# A nanobody against a sulfur carrier protein, one change at a time

The target is the sulfur carrier subunit of molybdopterin synthase from Rhodanobacteraceae, a small protein that supplies sulfur for making the molybdenum cofactor. The binder is a nanobody. Every structure and outcome here is computed, a judgement of how good the interface looks, with no laboratory test behind it.

Target sequence: MIHVHLRYFASFAEATGRDAETLMIDHQDGAALFATLSARFQFRMPMARVRLAVNDHFVDWTHRLQDGDHVVFIPPVSGG

Starting nanobody sequence: EVQLVESGGGLVQAGGSLRLSCVASGIDISTAYLAWYRQPPGNERDWVATIEGDEERYADSVKGRFTVSRDNAKNTLYLQMNSLEPEDTATYYCWDSEYNIWGQGTLVTVSS

Structure prediction before any mutation:
Amino acid sequence: MIHVHLRYFASFAEATGRDAETLMIDHQDGAALFATLSARFQFRMPMARVRLAVNDHFVDWTHRLQDGDHVVFIPPVSGG
Amino acid sequence: EVQLVESGGGLVQAGGSLRLSCVASGIDISTAYLAWYRQPPGNERDWVATIEGDEERYADSVKGRFTVSRDNAKNTLYLQMNSLEPEDTATYYCWDSEYNIWGQGTLVTVSS
Repeated sequence: MIHVHLRYFASFAEATGRDAETLMIDHQDGAALFATLSARFQFRMPMARVRLAVNDHFVDWTHRLQDGDHVVFIPPVSGG
Repeated sequence: EVQLVESGGGLVQAGGSLRLSCVASGIDISTAYLAWYRQPPGNERDWVATIEGDEERYADSVKGRFTVSRDNAKNTLYLQMNSLEPEDTATYYCWDSEYNIWGQGTLVTVSS
């Protein structure tokens, strides 16, 4: 298990009702985490339209998350 | 229209085996990033296994017991589940990353 620190912006903050949280998850890549959160909070945006940032760097969705990673999902359009 | 349909779930004794199928339509699974998830009763959906190209990845709880594979000719994703334990009881879903879509799920019940 690893701990990841999520920060939510724009529509993701609206969907989750929060600006941040820490989750304990199995070892997985960013796509797996996105899918889990999408199912939980019913994200409507396809993953293909979202960029993944880990520790302030854009990474591919297959990037393997590590304990302590700071994770942000960045939508393509400013939602306000 | 893109659709995923899971099947193959059922009741099985601990130590037993099942193979789940996920038939895809409207997408070509040969290049897709596809995954299996499971939702135990009263719990959230958890990642189980992923296939991307020829690479397979597994959650620690299933590594060595489950195998993900695909048959491109049948546009079908499989999950072979061996040495099943009661903790594997869940509704199993396949997921496509490109469209962020899920199948309807198939229930697996493992009795002790």

Residues are numbered sequentially along each chain, not by an antibody scheme.

How does the starting design sit? It leans on a target helix running from Ala31 to Ser38, and on the loops beside it. In the first binding loop (CDR1), binder Tyr33 hydrogen-bonds to target Asp29 and packs against Asp29, Ala31 and Thr62. In CDR2, binder Arg57 forms a salt bridge with target Asp29. In CDR3, binder Trp95 packs on target Ala35, Ser97 on Met47, and Asn100 hydrogen-bonds to Ser38. The framework helps too: binder Tyr37 hydrogen-bonds to the backbone of target Ala32, Glu44 pairs with Arg40, and Trp47 and Trp102 cover small helix residues.

Each mutant below is compared with the running best, which at first is this starting design.

## 1. Y33R

What happens when the CDR1 tyrosine becomes a long, positively charged arginine?

Prediction: this mutant is predicted to bind more weakly, so the starting design stays the running best. Tyr33 had bonded to target Asp29 and packed on Ala31 and Thr62. Arginine could in principle attract Asp29, but the model finds no reliable placement for the mutant, so its new contacts are unknown. Losing the aromatic ring is a likely cost.

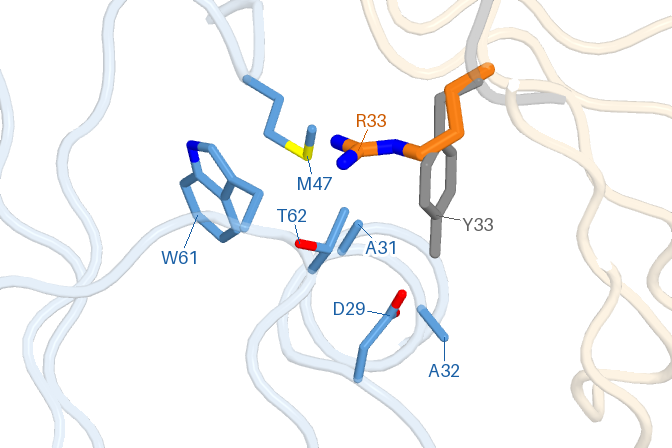
Y33R, with the old side chain gray, the new one orange and target residues including Asp29, Ala31 and Thr62 blue; the mutant is laid onto the earlier design's pose. Throughout, dashed lines are the polar contacts of just the one model drawn; the discussion ignores those that don't recur across predictions.

## 2. Y33L, W95F, S97T

Can a smaller, greasier CDR1 residue work alongside two mild CDR3 changes?

Prediction: predicted binding is weaker, and none of the three changes is kept. Leu33 cannot make the side-chain hydrogen bond that Tyr33 made to target Asp29. Phe95 replaces the tryptophan that packed on target Ala35, and Thr97 the serine that packed on Met47. The mutant's pose is too uncertain to show which change matters most.

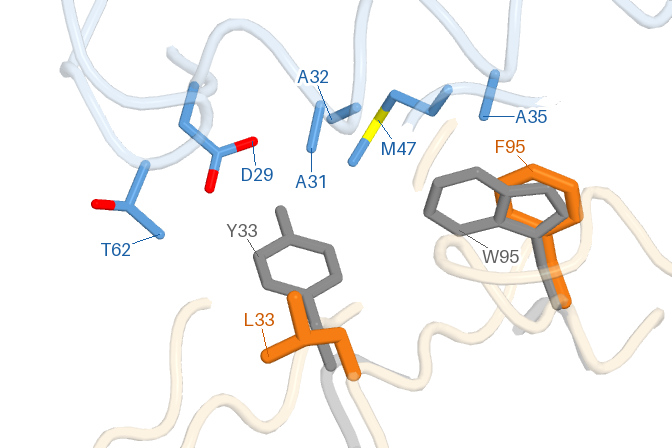
Y33L and W95F laid onto the earlier design's pose, with target residues including Asp29, Ala31, Ala35 and Thr62.

## 3. E52S, R57I, N100D

What if two charged CDR2 residues become uncharged while a CDR3 asparagine gains a negative charge?

Prediction: the trio is predicted to weaken binding, and the running best is unchanged. Glu52 only grazed target Thr62, but Arg57 held a salt bridge to Asp29 and Asn100 a hydrogen bond to Ser38. Isoleucine has no charge, so that salt bridge cannot survive R57I, a probable part of the loss. The changes are not separated, and the new pose is not dependable.

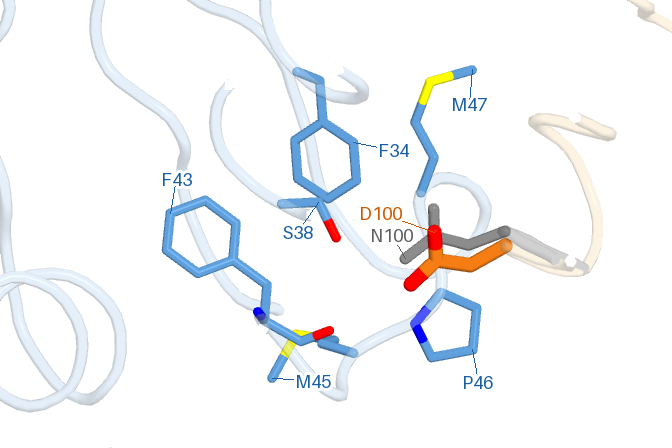
N100D laid onto the earlier design's pose, with target residues including Phe34, Ser38, Phe43 and Met45.

## 4. E52W, E98Y

Do two aromatic residues serve better than two glutamates, one in CDR2 and one in CDR3?

Prediction: predicted binding is weaker for this pair, and both glutamates stay. Neither was doing much: Glu52 lightly touched target Thr62, and Glu98 lightly touched Pro46 and Ala48. The old contacts therefore do not explain the drop, and no trustworthy new pose fills the gap.

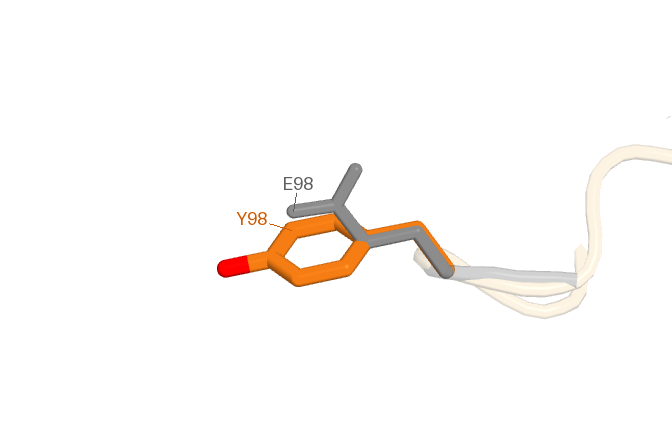
E98Y laid onto the earlier design's pose, with no target residue close enough to be drawn.

## 5. Y33F, E52A

Is the tyrosine's hydroxyl needed, and can Glu52 be trimmed to alanine at the same time?

Prediction: the double mutant is predicted to diminish binding, so neither change is carried forward. Phenylalanine keeps the ring but lacks the hydroxyl, and so cannot keep the side-chain hydrogen bond to target Asp29. That loss may contribute, though E52A, which removes a slight touch on Thr62, came along with it. The new contacts cannot be read with confidence.

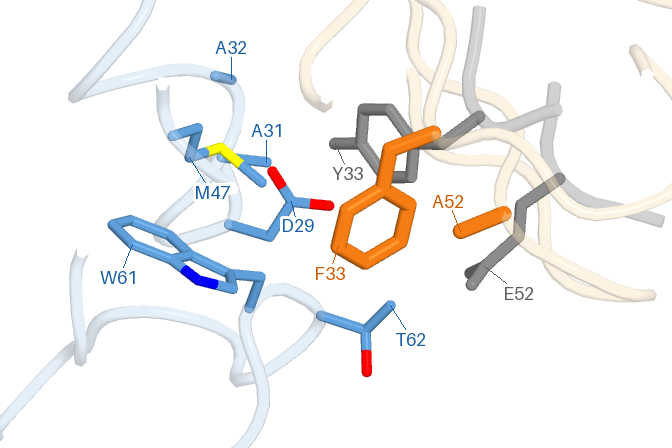
Y33F and E52A, with target residues including Asp29, Ala31 and Thr62.

## 6. E52F

What does phenylalanine do at CDR2 position 52, as the only change?

Prediction: this mutant is predicted to bind far more tightly, and E52F joins the running best. Glu52 had merely brushed target Thr62; Phe52 packs against it. Nearby, binder Arg57 gains a hydrogen bond to the backbone of Thr62. A plausible reason is that an uncharged, greasy ring suits Thr62's methyl group better than a carboxylate does.

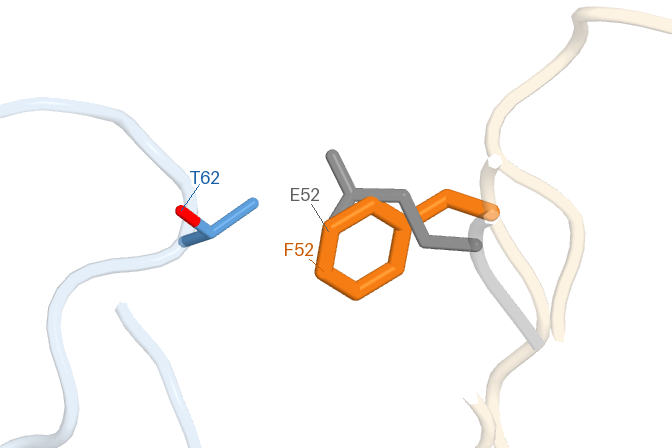
E52F, with target Thr62.

## 7. E55D, R57K, A59S

Can three CDR2 residues be swapped for close relatives, with both charges kept?

Prediction: predicted binding is much weaker, and the running best still carries only E52F. In it, Glu55 forms a salt bridge with target Arg64, while Arg57 pairs with Asp29 and packs on Thr62 and Arg64. Ala59 only skims Asp26. Aspartate is shorter than glutamate and lysine offers fewer hydrogen bonds than arginine, so matching charge may not be enough. No clear pose shows which change does the harm.

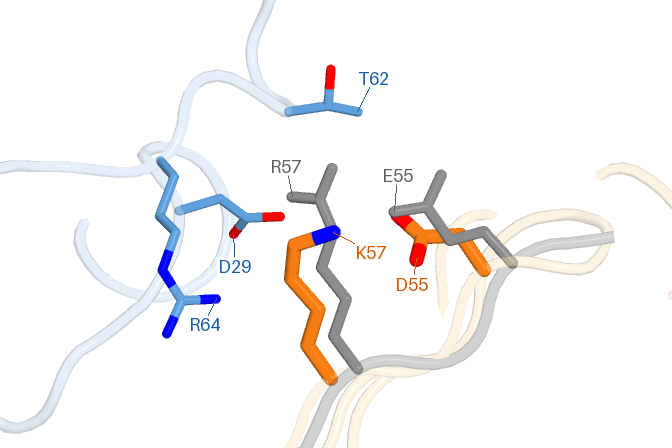
R57K and E55D, with target Asp29, Thr62 and Arg64.

## 8. G53D

What does a negative charge do at CDR2 position 53, where glycine has no side chain?

Prediction: this single change is predicted to weaken binding sharply, and Gly53 stays. Gly53 makes no steady contact with the target, so no lost contact accounts for the result. The mutant's placement is unreliable, and the cause remains open.

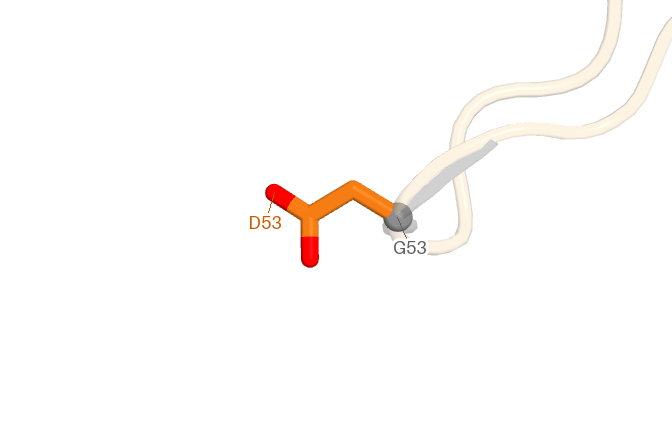
G53D laid onto the earlier design's pose, with no target residue close enough to be drawn.

## 9. R57G

How much rests on the Arg57 side chain, if glycine removes it altogether?

Prediction: a great deal, since predicted binding is far weaker and Arg57 is retained. Gone are its salt bridge to target Asp29, its hydrogen bond to the Thr62 backbone and its packing on Thr62 and Arg64. The neighboring salt bridge from binder Glu55 to target Arg64 disappears as well. Binder Tyr37 gains a hydrogen bond to the backbone of Thr36, which apparently does not compensate.

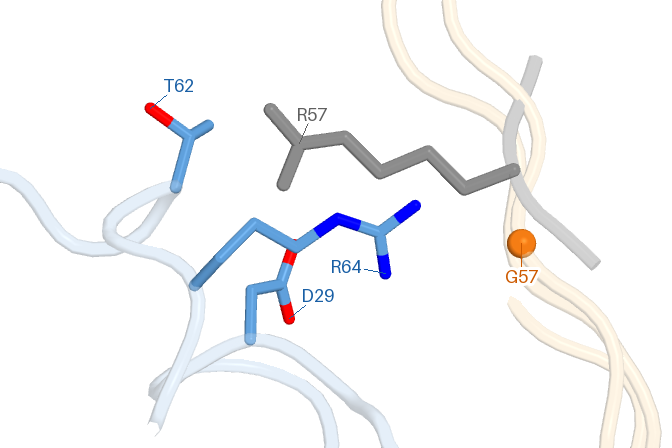
R57G, with target Asp29, Thr62 and Arg64.

## 10. Y33S

Does a small residue that keeps a hydroxyl suffice at position 33?

Prediction: no, this mutant is predicted to bind much more weakly, and the tyrosine remains. Serine can still form hydrogen bonds, but it has no ring to cover target Ala31 and Thr62 as Tyr33 does. That missing bulk probably matters, although the model gives no firm pose to confirm it.

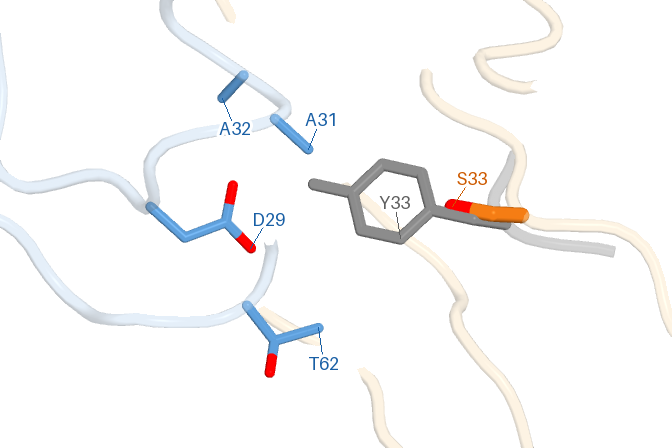
Y33S laid onto the earlier design's pose, with target Asp29, Ala31, Ala32 and Thr62.

## 11. Y33I, A59M, W95F

How does the interface take three hydrophobic replacements spread over all three binding loops?

Prediction: the combination is predicted to diminish binding strongly, and nothing is carried forward. Ile33 cannot repeat the side-chain hydrogen bond of Tyr33 to target Asp29, which may be one cost. Met59 replaces an alanine that just reaches Asp26, and Phe95 a tryptophan packed on Ala35. With no dependable pose, the blame cannot be divided.

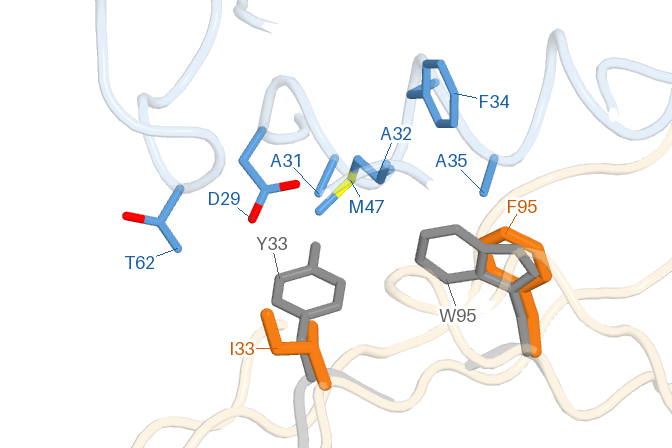
Y33I and W95F laid onto the earlier design's pose, with target residues including Asp29, Ala31, Phe34 and Ala35.

## 12. E55M, W95I, N100L

Can greasy side chains stand in for a charged, an aromatic and a polar residue?

Prediction: predicted binding is far weaker, and all three originals stay. Glu55 pairs with target Arg64, Trp95 packs on Ala35, and Asn100 hydrogen-bonds to Ser38 and to the backbone of Phe43 and Met45. Methionine and leucine cannot replace those polar side-chain links, a likely reason for the fall. The individual shares are unknown, as is the new pose.

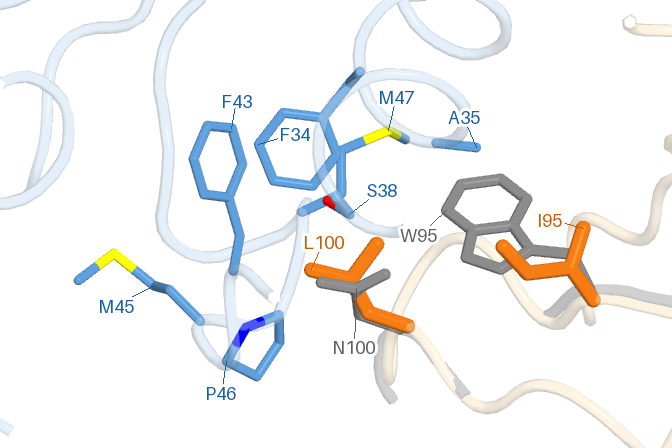
N100L and W95I laid onto the earlier design's pose, with target residues including Ala35, Ser38, Phe43 and Met45.

## 13. E98F

What does phenylalanine do at CDR3 position 98, with nothing else changed?

Prediction: it is predicted to weaken binding by a wide margin, so Glu98 is kept. In the running best Glu98 only lightly meets target Pro46, too little to explain so large an effect. The mutant has no convincing pose, and the reason stays unclear.

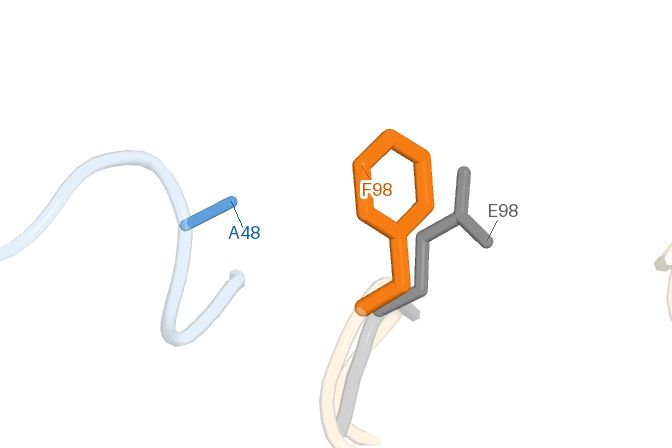
E98F, with target Ala48.

## 14. R57D

What if the charge at position 57 is reversed?

Prediction: this mutant is predicted to bind far more weakly, and Arg57 stays again. Arg57 pairs with target Asp29, bonds to the Thr62 backbone and packs on Thr62 and Arg64. An aspartate would probably repel Asp29 instead of attracting it, though no settled pose is available to check.

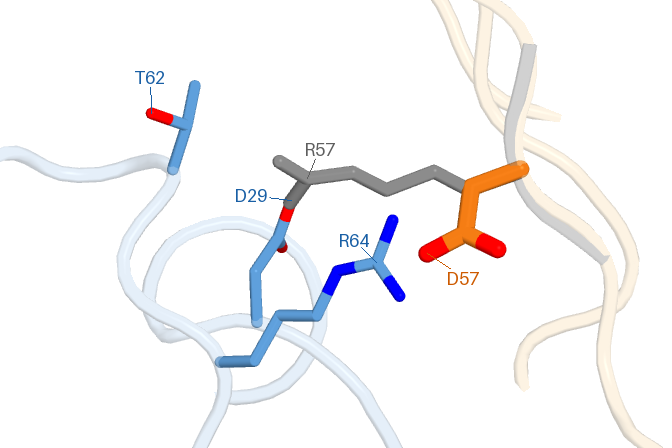
R57D laid onto the earlier design's pose, with target Asp29, Thr62 and Arg64.

## 15. F52H, E98Y

Can a more polar ring replace Phe52 while tyrosine takes position 98?

Prediction: predicted binding drops a long way, and the running best keeps Phe52 and Glu98. Phe52 packs on target Thr62, and histidine, being more polar, may suit that spot less well. Glu98 has only a faint contact with Pro46. The pair is not separated, and its pose is uncertain.

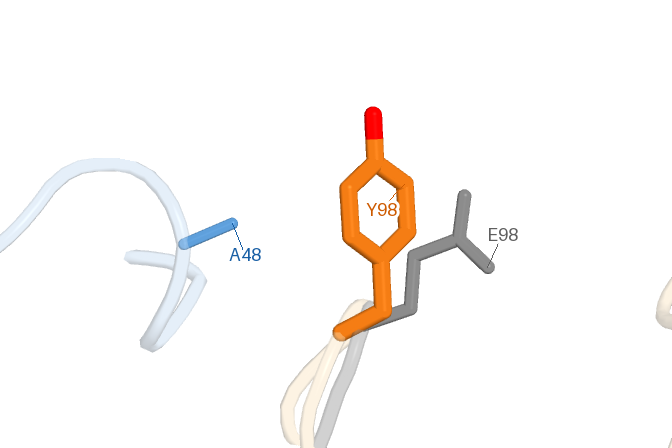
E98Y laid onto the earlier design's pose, with target Ala48.

## 16. T31D, G53D, Y99L

What do two added aspartates and a CDR3 leucine do together?

Prediction: the triple mutant is predicted to strengthen binding, and all three changes join E52F in the running best. Neither Asp31 nor Asp53 makes a steady contact, as was true of the residues they replace. Leu99 now lightly touches target Arg44 and Pro46, where Tyr99 had no steady contact. That is a thin explanation, and the credit cannot be assigned. G53D alone fared badly earlier, so its effect seems to depend on its companions.

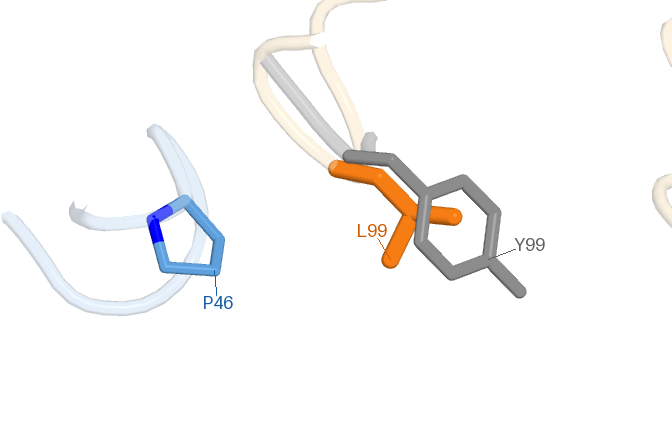
Y99L, with target Pro46.

## 17. S97F, E98F, L99F

What do three phenylalanines in a row do in CDR3?

Prediction: the mutant is predicted to bind far more weakly, and the running best is untouched. Here the nanobody lands elsewhere: Phe97 packs on target Ala53, Asp56 and Phe58, Phe98 on Phe9, Ile74 and Pro75, and Phe99 on Val77. Ser97's backbone hydrogen bond and packing at Met47 are lost. Three greasy rings may simply favor another hydrophobic patch.

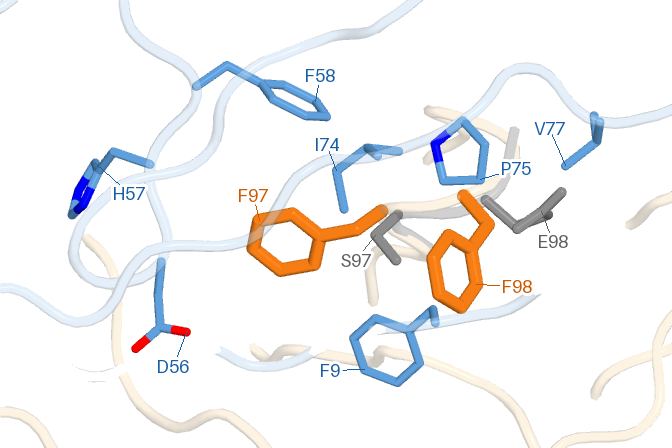
S97F and E98F, with the old binder laid onto the new pose and target residues including Phe9, Phe58, Ile74 and Val77.

## 18. T50S, F52M

Does a flexible methionine serve at position 52, paired with a slightly smaller residue at position 50?

Prediction: predicted binding is stronger, and both changes enter the running best. Met52 touches target Thr62 more lightly than Phe52 did, while binder Trp95 now packs on Phe34 as well as Ala35. Position 50 has no steady contact before or after. The wider tryptophan contact may help, but the two changes are not told apart.

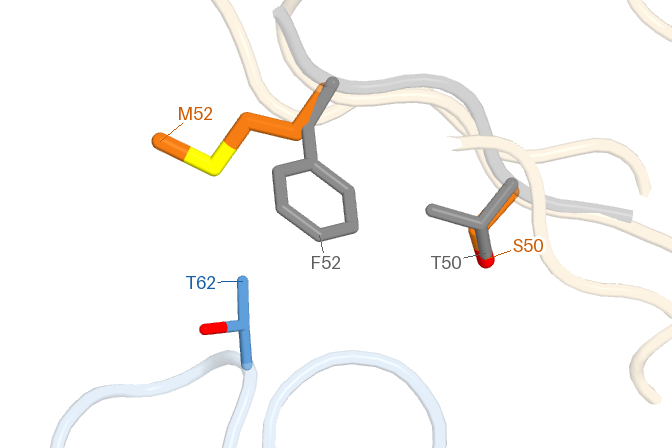
F52M and T50S, with target Thr62.

## What does this target want from a binder?

The overall best is this last mutant, which differs from the start by T31D, T50S, E52M, G53D and Y99L. It is predicted to bind far more tightly than the starting design.

Final nanobody sequence: EVQLVESGGGLVQAGGSLRLSCVASGIDISDAYLAWYRQPPGNERDWVASIMDDEERYADSVKGRFTVSRDNAKNTLYLQMNSLEPEDTATYYCWDSELNIWGQGTLVTVSS

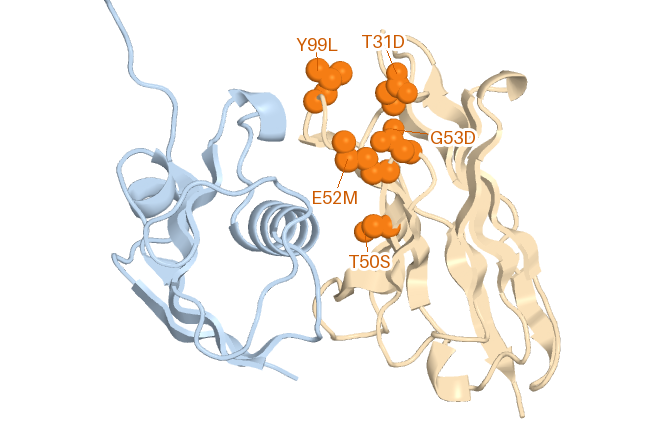
The whole final complex, target pale blue and binder pale orange, with the side chains that differ from the start as orange spheres.

The predictions favor keeping tyrosine at binder position 33, where it offers both a ring and a hydrogen bond to target Asp29. Arginine and serine each fail there alone, and phenylalanine, leucine and isoleucine fail in company. They also favor arginine at 57, facing Asp29 and the Thr62 backbone: glycine and aspartate do badly alone, isoleucine and lysine in combinations. Glu55, opposite target Arg64, looks worth keeping, on less certain evidence.

At position 52, beside Thr62, an uncharged hydrophobic side chain is favored. Phenylalanine earns this alone and methionine alongside T50S, but tryptophan and alanine did not help in their pairs, so greasiness is no guarantee.

In CDR3, the predictions favor Trp95 over the target's helix, Ser97 by Met47 and Asn100 near Ser38, though their replacements were only tried in groups. Aromatic residues at 98 are best avoided: phenylalanine alone is predicted to be costly, for reasons the contacts do not show. A run of phenylalanines there may move the binder off this site. Finally, positions without steady contacts, such as 53, still matter, and a change there is best judged together with its neighbors.